The target is an acetyltransferase (GNAT) domain-containing protein from Bacteroidota.

Target sequence: MEIISLIDRPELMQPAIQYFWKCWGSASNFKFYEDCILYSVQDKSRLPMFYVLLHEERIVGSYALLTNDIISRQDLMPWLACLYVNEEHRGQGIASQLLQHGLAEANRLGYQQLHLSTDLENFYERKGWLYLTDGYNVMGEAIKIYTCKTAQSSSKSS

Starting minibinder: SPYRRAYKAARFQLALALQRMRQGDNSEELQRLADELMKALKAAYRAYKASGGDDDDDDDFFQ

The two are predicted to dock like this:
Amino acid sequence: MEIISLIDRPELMQPAIQYFWKCWGSASNFKFYEDCILYSVQDKSRLPMFYVLLHEERIVGSYALLTNDIISRQDLMPWLACLYVNEEHRGQGIASQLLQHGLAEANRLGYQQLHLSTDLENFYERKGWLYLTDGYNVMGEAIKIYTCKTAQSSSKSS
Amino acid sequence: SPYRRAYKAARFQLALALQRMRQGDNSEELQRLADELMKALKAAYRAYKASGGDDDDDDDFFQ
């Protein structure tokens, strides 16, 4: 299995747009997804970034690194979002693999922390993420924000 | 849960629209879309909360 940035494999752009749209979109908004994804991936050093997981030349999972996640803490960036794994590939540690890839990519982009928000209890703590604080959604209700250092335990000097 | 998925989809779509604005798109069309996406997000969140988070079927499938 191989995790691919869309900017690195432009021949996968249209299949990937279809995949994100099928995961999250509706019958009427394909062109919104196409336009947003196609024209936001212009520079390997800038957010947003979109990633797909390939297995036997098929897309079986995805995630994105975004500048915002519609949470009150506008000072926090980047955010890991839109993590999805096809049903037949769940329960195999693939989501954890995508999370680890997201940390490495956030580090490559120059960020020392990666954030996510969730209503899950005790899940991300087991994956080594730390509760950072509560944020607030558009309805004013609290949601937990988790953070993780992007630098791995590397012994290499810089 | 289809309700949790719909809520996450609404958040993602609004985040994409806001990213377009951050990149300099000041069109009235994008502003109207963002307003509609905000309304959709609030509605999806209310439906998700009303469902009570029905089945907990999320293992490696998140955010």
């Amino acid at each position: 299995m191989e995790i691919i940035s869309l900017i690195d494999r432009p021949e996968l752009m249209q299949p990937a747009i279809q995949y994100f749209w099928k995961c999250w979109g509706s019958a009427s908004n394909f062109k919104f997804y196409e336009d947003c994804i196609l024209y936001s991936v212009q520079d390997k050093s800038r957010l947003p970034m979109f990633y797909v997981l390939l297995h036997e030349e098929r897309i079986v999972g995805s995630y994105a690194l975004l500048t915002n996640d519609i949470i009150s803490r506008q000072d926090l960036m980047p955010w890991l979002a839109c993590l999805y794994v096809n049903e037949e590939h769940r329960g195999q540690g693939i989501a954890s693999q995508l999370l680890q890839h997201g940390l490495a990519e956030a580090n490559r982009l120059g960020y020392q922390q990666l954030h996510l928000s969730t209503d899950l209890e005790n899940f991300y703590e087991r994956k080594g993420w730390l509760y950072l604080t509560d944020g607030y959604n558009v309805m004013g209700e609290a949601i937990k924000i988790y953070t993780c250092k992007t630098a791995q335990s590397s012994s290499k000097s810089s | 849960s289809p309700y949790r998925r719909a809520y996450k989809a609404a958040r993602f779509q609004l985040a994409l629209a806001l990213q377009r604005m951050r990149q300099g798109d000041n069109s009235e069309e994008l502003q109207r879309l963002a307003d509609e996406l905000m309304k959709a997000l609030k509605a999806a969140y209310r439906a998700y909360k009303a469902s009570g988070g029905d089945d907990d079927d999320d293992d490696d499938f998140f955010q």

All structures and effects below came from comparing computed predictions, and none was measured.

## Mutant 1: F12N and R22D

In the binder's first helix, F12 sat among target F20, W24, Y33, F50, L66 and C82, while R22 grazed target T67. F12N with R22D yielded a binder predicted to grip far less firmly than the parent sequence (the best design so far). No reliable binding pose emerged. Putting a polar amide into a hydrophobic pocket was the likelier cause, though neither mutation was tested alone.

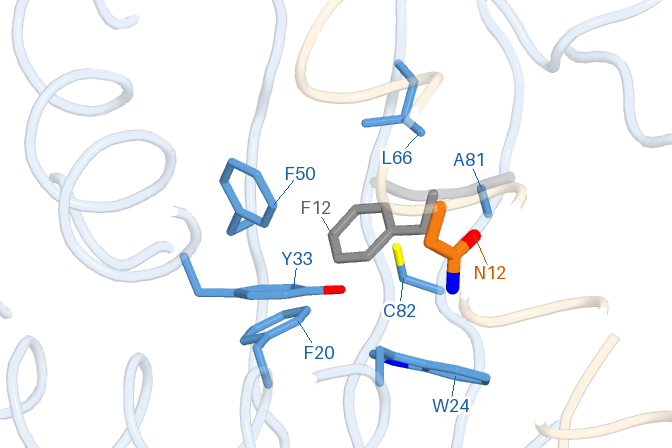
F12N, with the old side chain gray, the new one orange, and target residues including W24, Y33 and F50 blue. Here and below, any dashes link polar atoms that lie close in one sampled model; the description keeps to bonds found in a majority of the models.

## Mutant 2: Y48K and D60Y

Binder Y48, in the second helix, hydrogen-bonded to target D119, and D60, in the third, rested on target A95. Next to the parent sequence, this mutant was predicted to bind far worse. It could not be placed with confidence, so either losing the tyrosine's bond or adding bulk at position 60 may have been responsible.

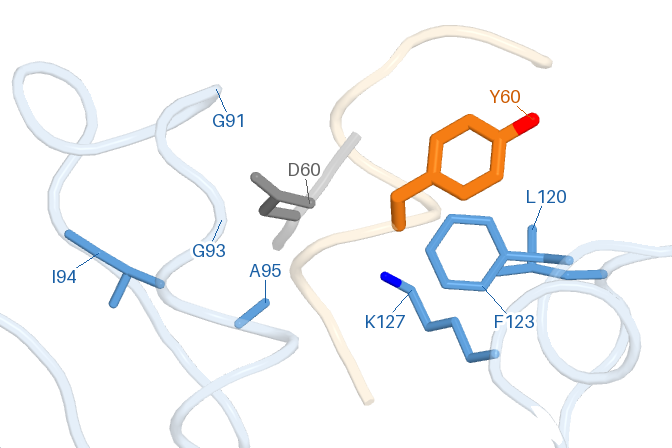
D60Y, overlaid on the parent's pose, near target A95 and F123.

## Mutant 3: L14R and Y48G

Binder L14 lay against target I70, and Y48 bonded to target D119. Following L14R and Y48G, modelled binding was far weaker, with no dependable pose. Arginine put a charge at a hydrophobic contact, while glycine removed a side chain and may have loosened the second helix.

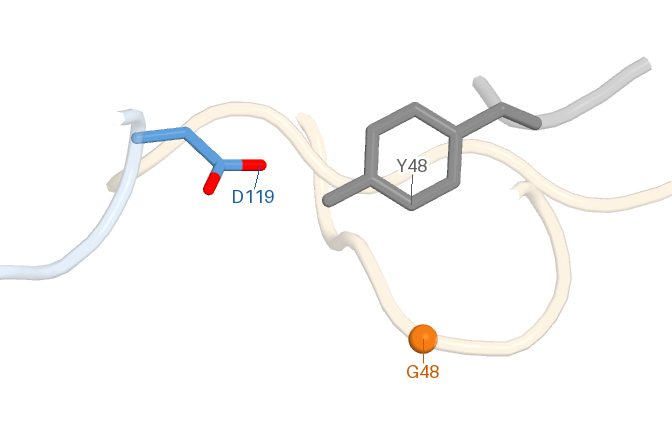
Y48G, overlaid on the parent's pose, beside target D119.

## Mutant 4: M38I and Q63N

Binder M38, in the second helix, touched target V138, and the terminal Q63 hydrogen-bonded to the backbone of target C82, L83 and S117. The computed result was weaker binding. I38 made no lasting contact, while N63 kept the C82 and L83 bonds but traded S117 for packing on target Y124. Shorter reach at either position could explain the decline.

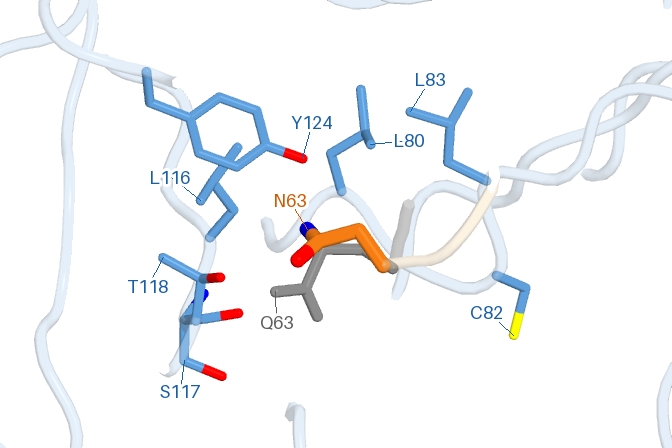
Q63N among target C82, L83, S117 and Y124.

## Mutant 5: L16S and D59N

Binder L16 nestled against target F32, C36 and F50, whereas D59 had no consistent partner. L16S with D59N gave a binder expected to hold the target far less firmly. Its placement was uncertain, but stripping the leucine from that hydrophobic patch seemed the likelier cause.

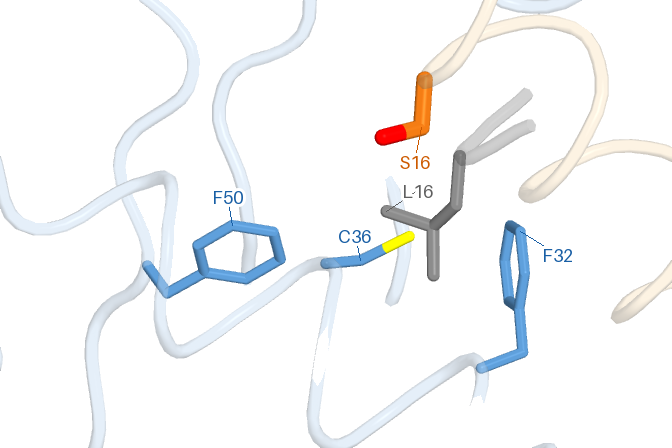
L16S facing target F32, C36 and F50.

## Mutant 6: R46K and F62I

Binder R46 leaned on target M139, and F62, in the tail, brushed target L83, Y84 and Y124. Compared with the parent sequence, this mutant was predicted to bind about equally well and was not kept. K46 retained M139, and I62 settled against target W24 and Y84. Both mutations preserved side-chain character, probably explaining the tolerance.

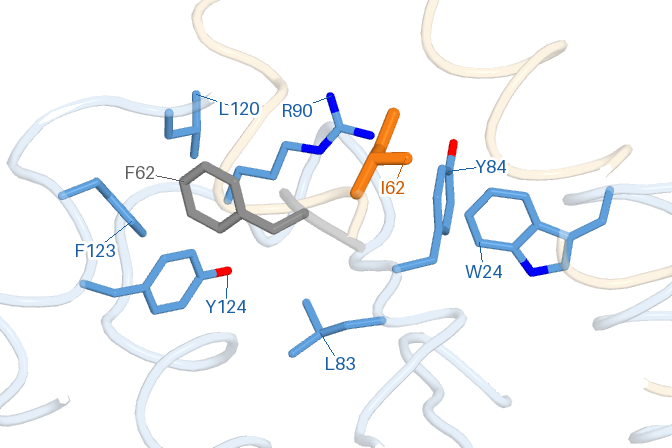
F62I near target W24 and Y84.

## Mutant 7: Q13N and Q63N

Binder Q13 hydrogen-bonded to target N29 and Y33 and touched F32 and Y33, while Q63 bonded to target C82, L83 and S117. Following both mutations, the binder was predicted to bind more strongly and became the parent sequence.

N13 kept Y33 and gained a bond to the backbone of target W24, and N63 lay against target Y124. Since Q63N also appeared in the unsuccessful mutant 4, the shorter amide at 13 was plausibly the helpful change, though it was never isolated.

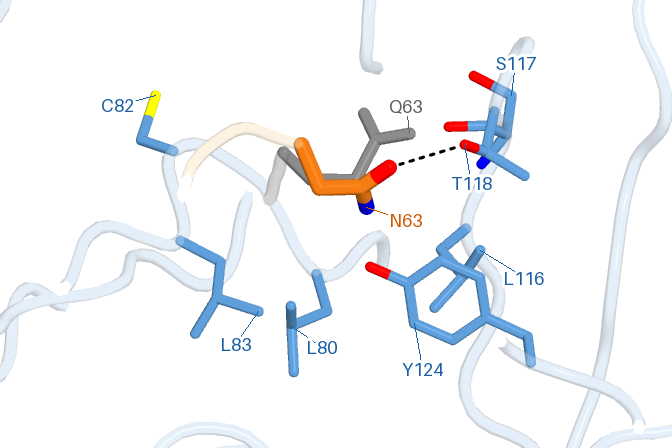
Q63N beside target C82, L83 and Y124.

## Mutant 8: R11K and F61Y

Binder R11 formed a salt bridge with target D69 and hydrogen-bonded to its backbone and to S117. Binder F61 rested on target Y84 and R90. Computed binding was essentially unaltered, so the parent sequence stayed. K11 preserved the salt bridge and the S117 bond, which perhaps sufficed, while Y61 made only glancing contacts.

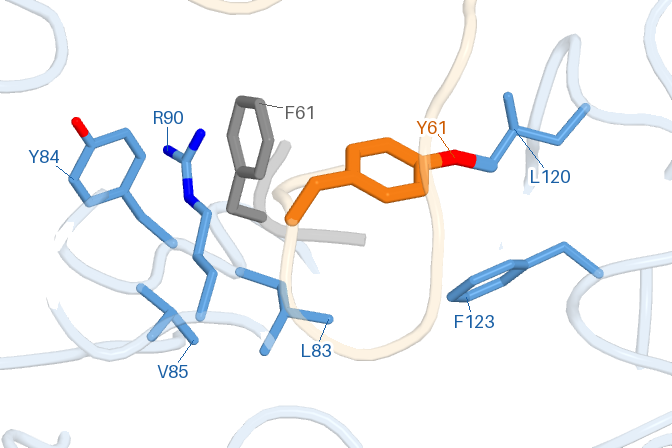
F61Y near target Y84, V85 and R90.

## Mutant 9: N13Y and Y45I

Binder N13 bonded to target W24 and Y33, and Y45 bonded to target N137 and E141 while touching M139. N13Y with Y45I produced a far looser predicted grip. Y13 met target W21, Y33 and I37, and neighbouring binder F12 lost target W24. I45 touched N137 and M139 without hydrogen bonds. Crowding beside the pocket and the missing polar contacts may both have contributed.

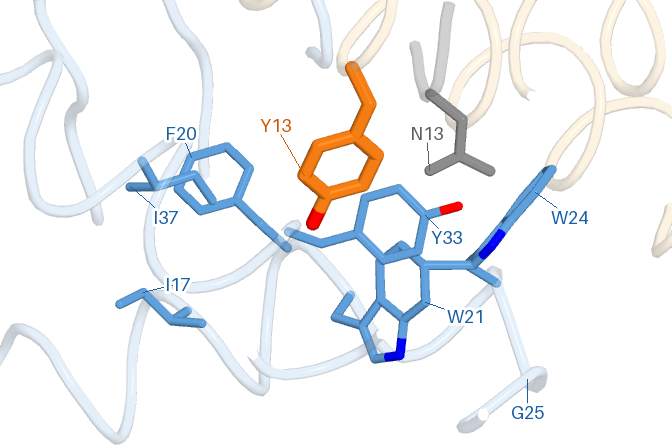
N13Y among target W21, W24, Y33 and I37.

## Mutant 10: Q19E and F61Y

Binder Q19 touched target P48 and L66 and hydrogen-bonded to T67 and N68, while F61 lay on target Y84 and R90. This mutant was predicted to bind better than the parent sequence and replaced it.

E19 kept its bonds to T67. Y61 now paired backbone to backbone with target V85 and bonded to the backbone of target G91, possibly securing the binder's C-terminal end. However, F61Y had brought no evident gain in mutant 8, so the benefit may have required E19.

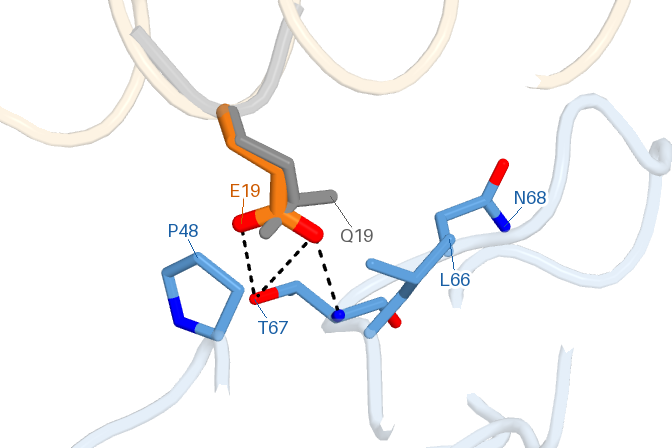
Q19E beside target P48, L66, T67 and N68.

## Mutant 11: A15M and D60P

Binder A15 touched target I70, and D60 touched target A95 and F123. After A15M and D60P, modelled binding was about as strong as before, and neither was kept. M15 spread across target L66, N68, D69 and I70, and P60 retained F123. Binder R5 lost its bond to target C23, perhaps offsetting the extra packing.

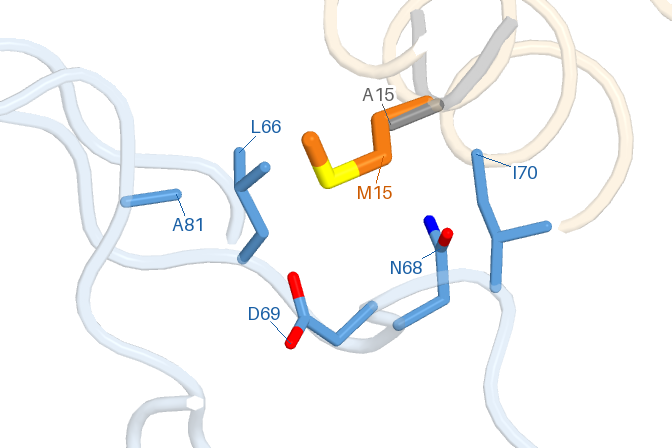
A15M against target L66, N68, D69 and I70.

## Mutant 12: K42I and R46E

Binder K42 and R46, on the second helix, both rested on target M139. The prediction showed essentially unchanged binding, and the parent sequence stood. I42 still reached M139, while E46 only skimmed it. Positive charge appeared dispensable here, as might be expected opposite a methionine.

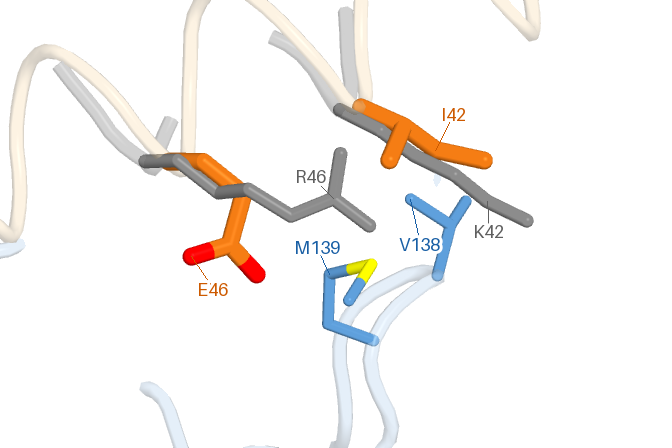
K42I and R46E by target V138 and M139.

## Mutant 13: N13F and Y61Q

Binder N13 hydrogen-bonded to target W24 and Y33, and Y61 to target V85 and G91. These mutations yielded a binder predicted to grip less firmly. The pose moved, with F13 against target W21, W24, Y33 and I37, and Q61 hardly engaged. Binder F12 lost target W24 and Y33, suggesting, as in mutant 9, that a ring at 13 displaced its neighbour.

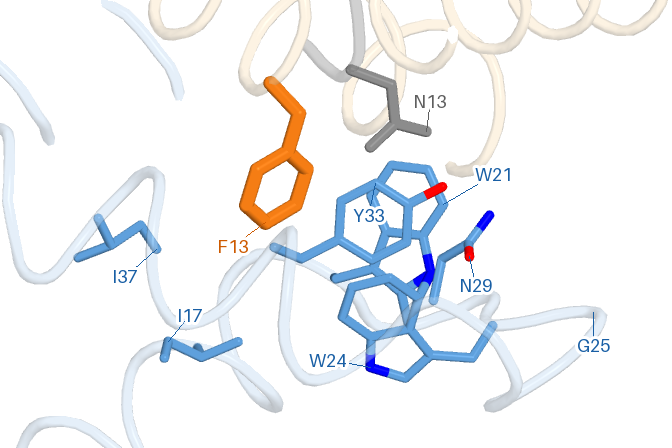
N13F among target W21, W24, Y33 and I37.

## Mutant 14: D59I and Y61V

Binder D59 now touched target L120, while Y61 engaged target V85, R90 and G91. Beside the parent sequence, this mutant was expected to bind about as well and was set aside. I59 met target F123, and V61 kept only R90. The tyrosine's hydrogen bonds were apparently dispensable, unless the new packing compensated.

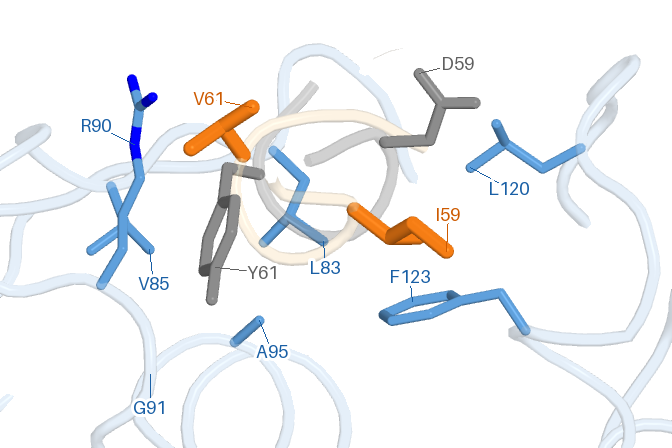
Y61V and D59I near target R90, L120 and F123.

## Mutant 15: A15G and Y61R

Binder A15 sat on target I70, and Y61 contacted target V85, R90 and G91. Following A15G and Y61R, predicted binding stayed about level, and neither was adopted. The G15 backbone bonded to target N68, and R61 lay against R90 despite their like charges. The contacts did not explain why this cost so little.

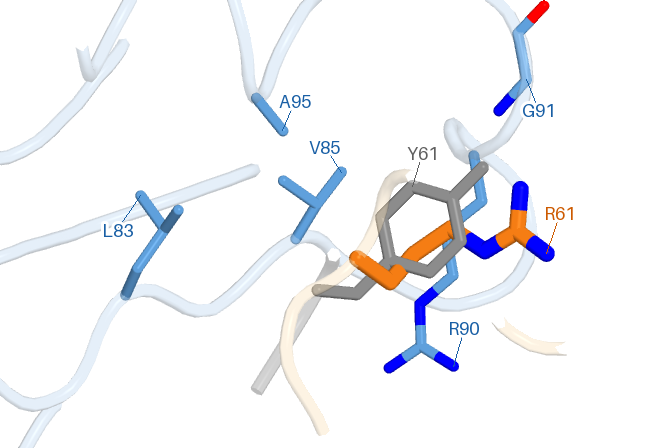
Y61R beside target V85 and R90.

## Mutant 16: K8L and D55L

Binder K8 only grazed target W24 and S117, and D55, in the loop before the third helix, had no stable partner. Computed binding was tighter, and this became the parent sequence.

L8 remained marginal at W24, but L55 packed against target L120. Binder R11 and L30 also picked up target I70 and F32, respectively. The new hydrophobic contact at 55 was a plausible reason, although removing a charge near W24 may also have helped.

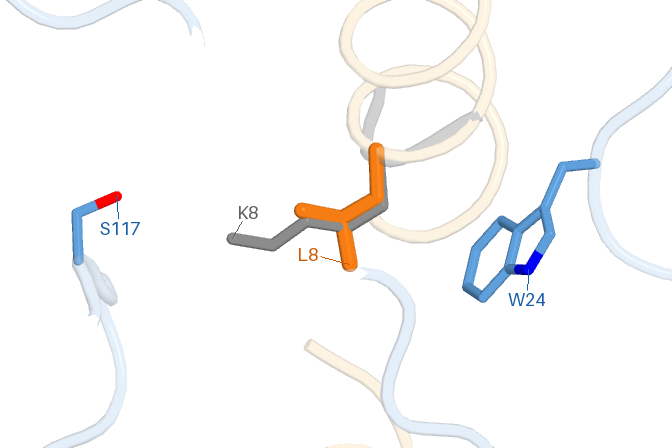
K8L near target W24 and S117.

## Mutant 17: A15S and Y61W

Binder A15 touched target I70, and Y61 bonded to target V85 and G91. A15S with Y61W gave a binder modelled to grip about as firmly, leaving the parent sequence in place. S15 made only faint contacts, while W61 kept the V85 bond and covered target R90, G91 and A95. Both positions again seemed permissive.

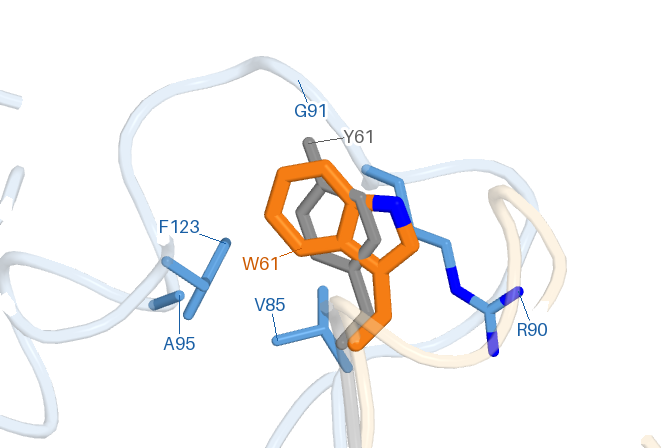
Y61W among target V85, R90, G91 and A95.

## Mutant 18: L14H and A17G

Binder L14 rested on target I70, and A17 brushed target F32. Relative to the parent sequence, this mutant was predicted to bind far worse. Both contacts persisted, but binder R11, N13 and L30 lost their interactions with target I70, W24 and F32, respectively. Glycine may have destabilized the first helix, or histidine may have been too polar for I70.

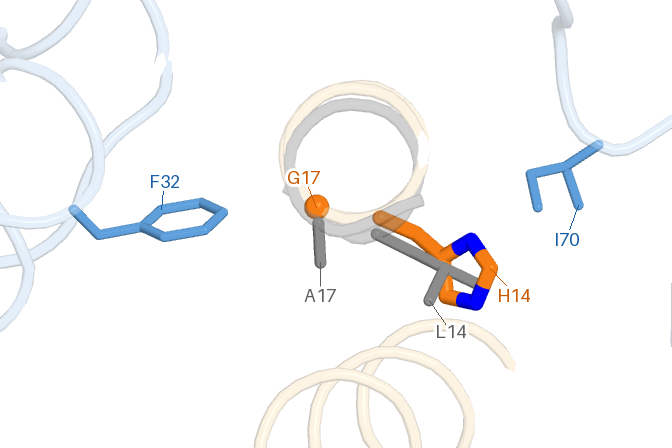
L14H and A17G with target I70 and F32.

## Mutant 19: R11K and F62I

Binder R11 engaged target D69, I70 and S117, and F62 lay on target Y84. After R11K and F62I, expected binding was about as strong as before, and neither was retained. K11 lost the S117 bond but kept I70 and the D69 salt bridge, while I62 touched target W24 and Y84. Together with mutant 8, this suggested that either basic residue served at 11.

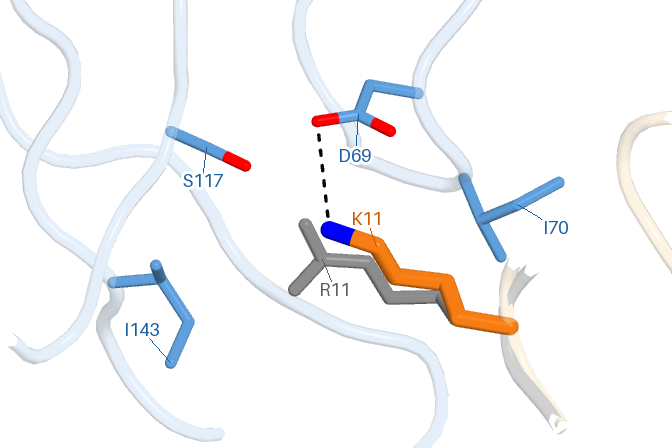
R11K near target D69, I70 and S117.

## The final design and what the target favored

The best design was mutant 16, predicted to bind far better than the start. It carried K8L, Q13N, Q19E, D55L, F61Y and Q63N.

Final sequence: SPYRRAYLAARFNLALALERMRQGDNSEELQRLADELMKALKAAYRAYKASGGDLDDDDDYFN

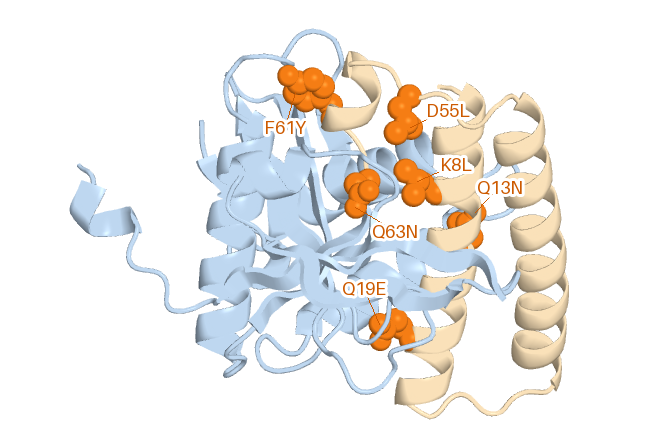
The final complex, with the target pale blue, the binder pale orange and side chains changed from the start as orange spheres.

Because mutations came in pairs, the preferences of single positions are inferences. The predictions favored a first helix with large hydrophobic side chains at 12 and 16, filling the target pocket around W24, F32, Y33 and F50, and leucine at 14 against target I70. Around these, they favored a small amide at 13, a positive charge at 11 facing target D69, and a hydrogen-bonding residue such as glutamate at 19 facing target T67.

Further along, the favored designs kept binder Y45 and Y48 bonded to target E141 and D119, and the best added L55 against target L120. Binder positions 15, 42, 46 and 62 tolerated change, as did 61 in most combinations.

The predictions argued against combinations that put polar residues at binder positions 12, 14 or 16, aromatic rings at 13, glycine at 17 or isoleucine at 38, or that removed Y45 or Y48.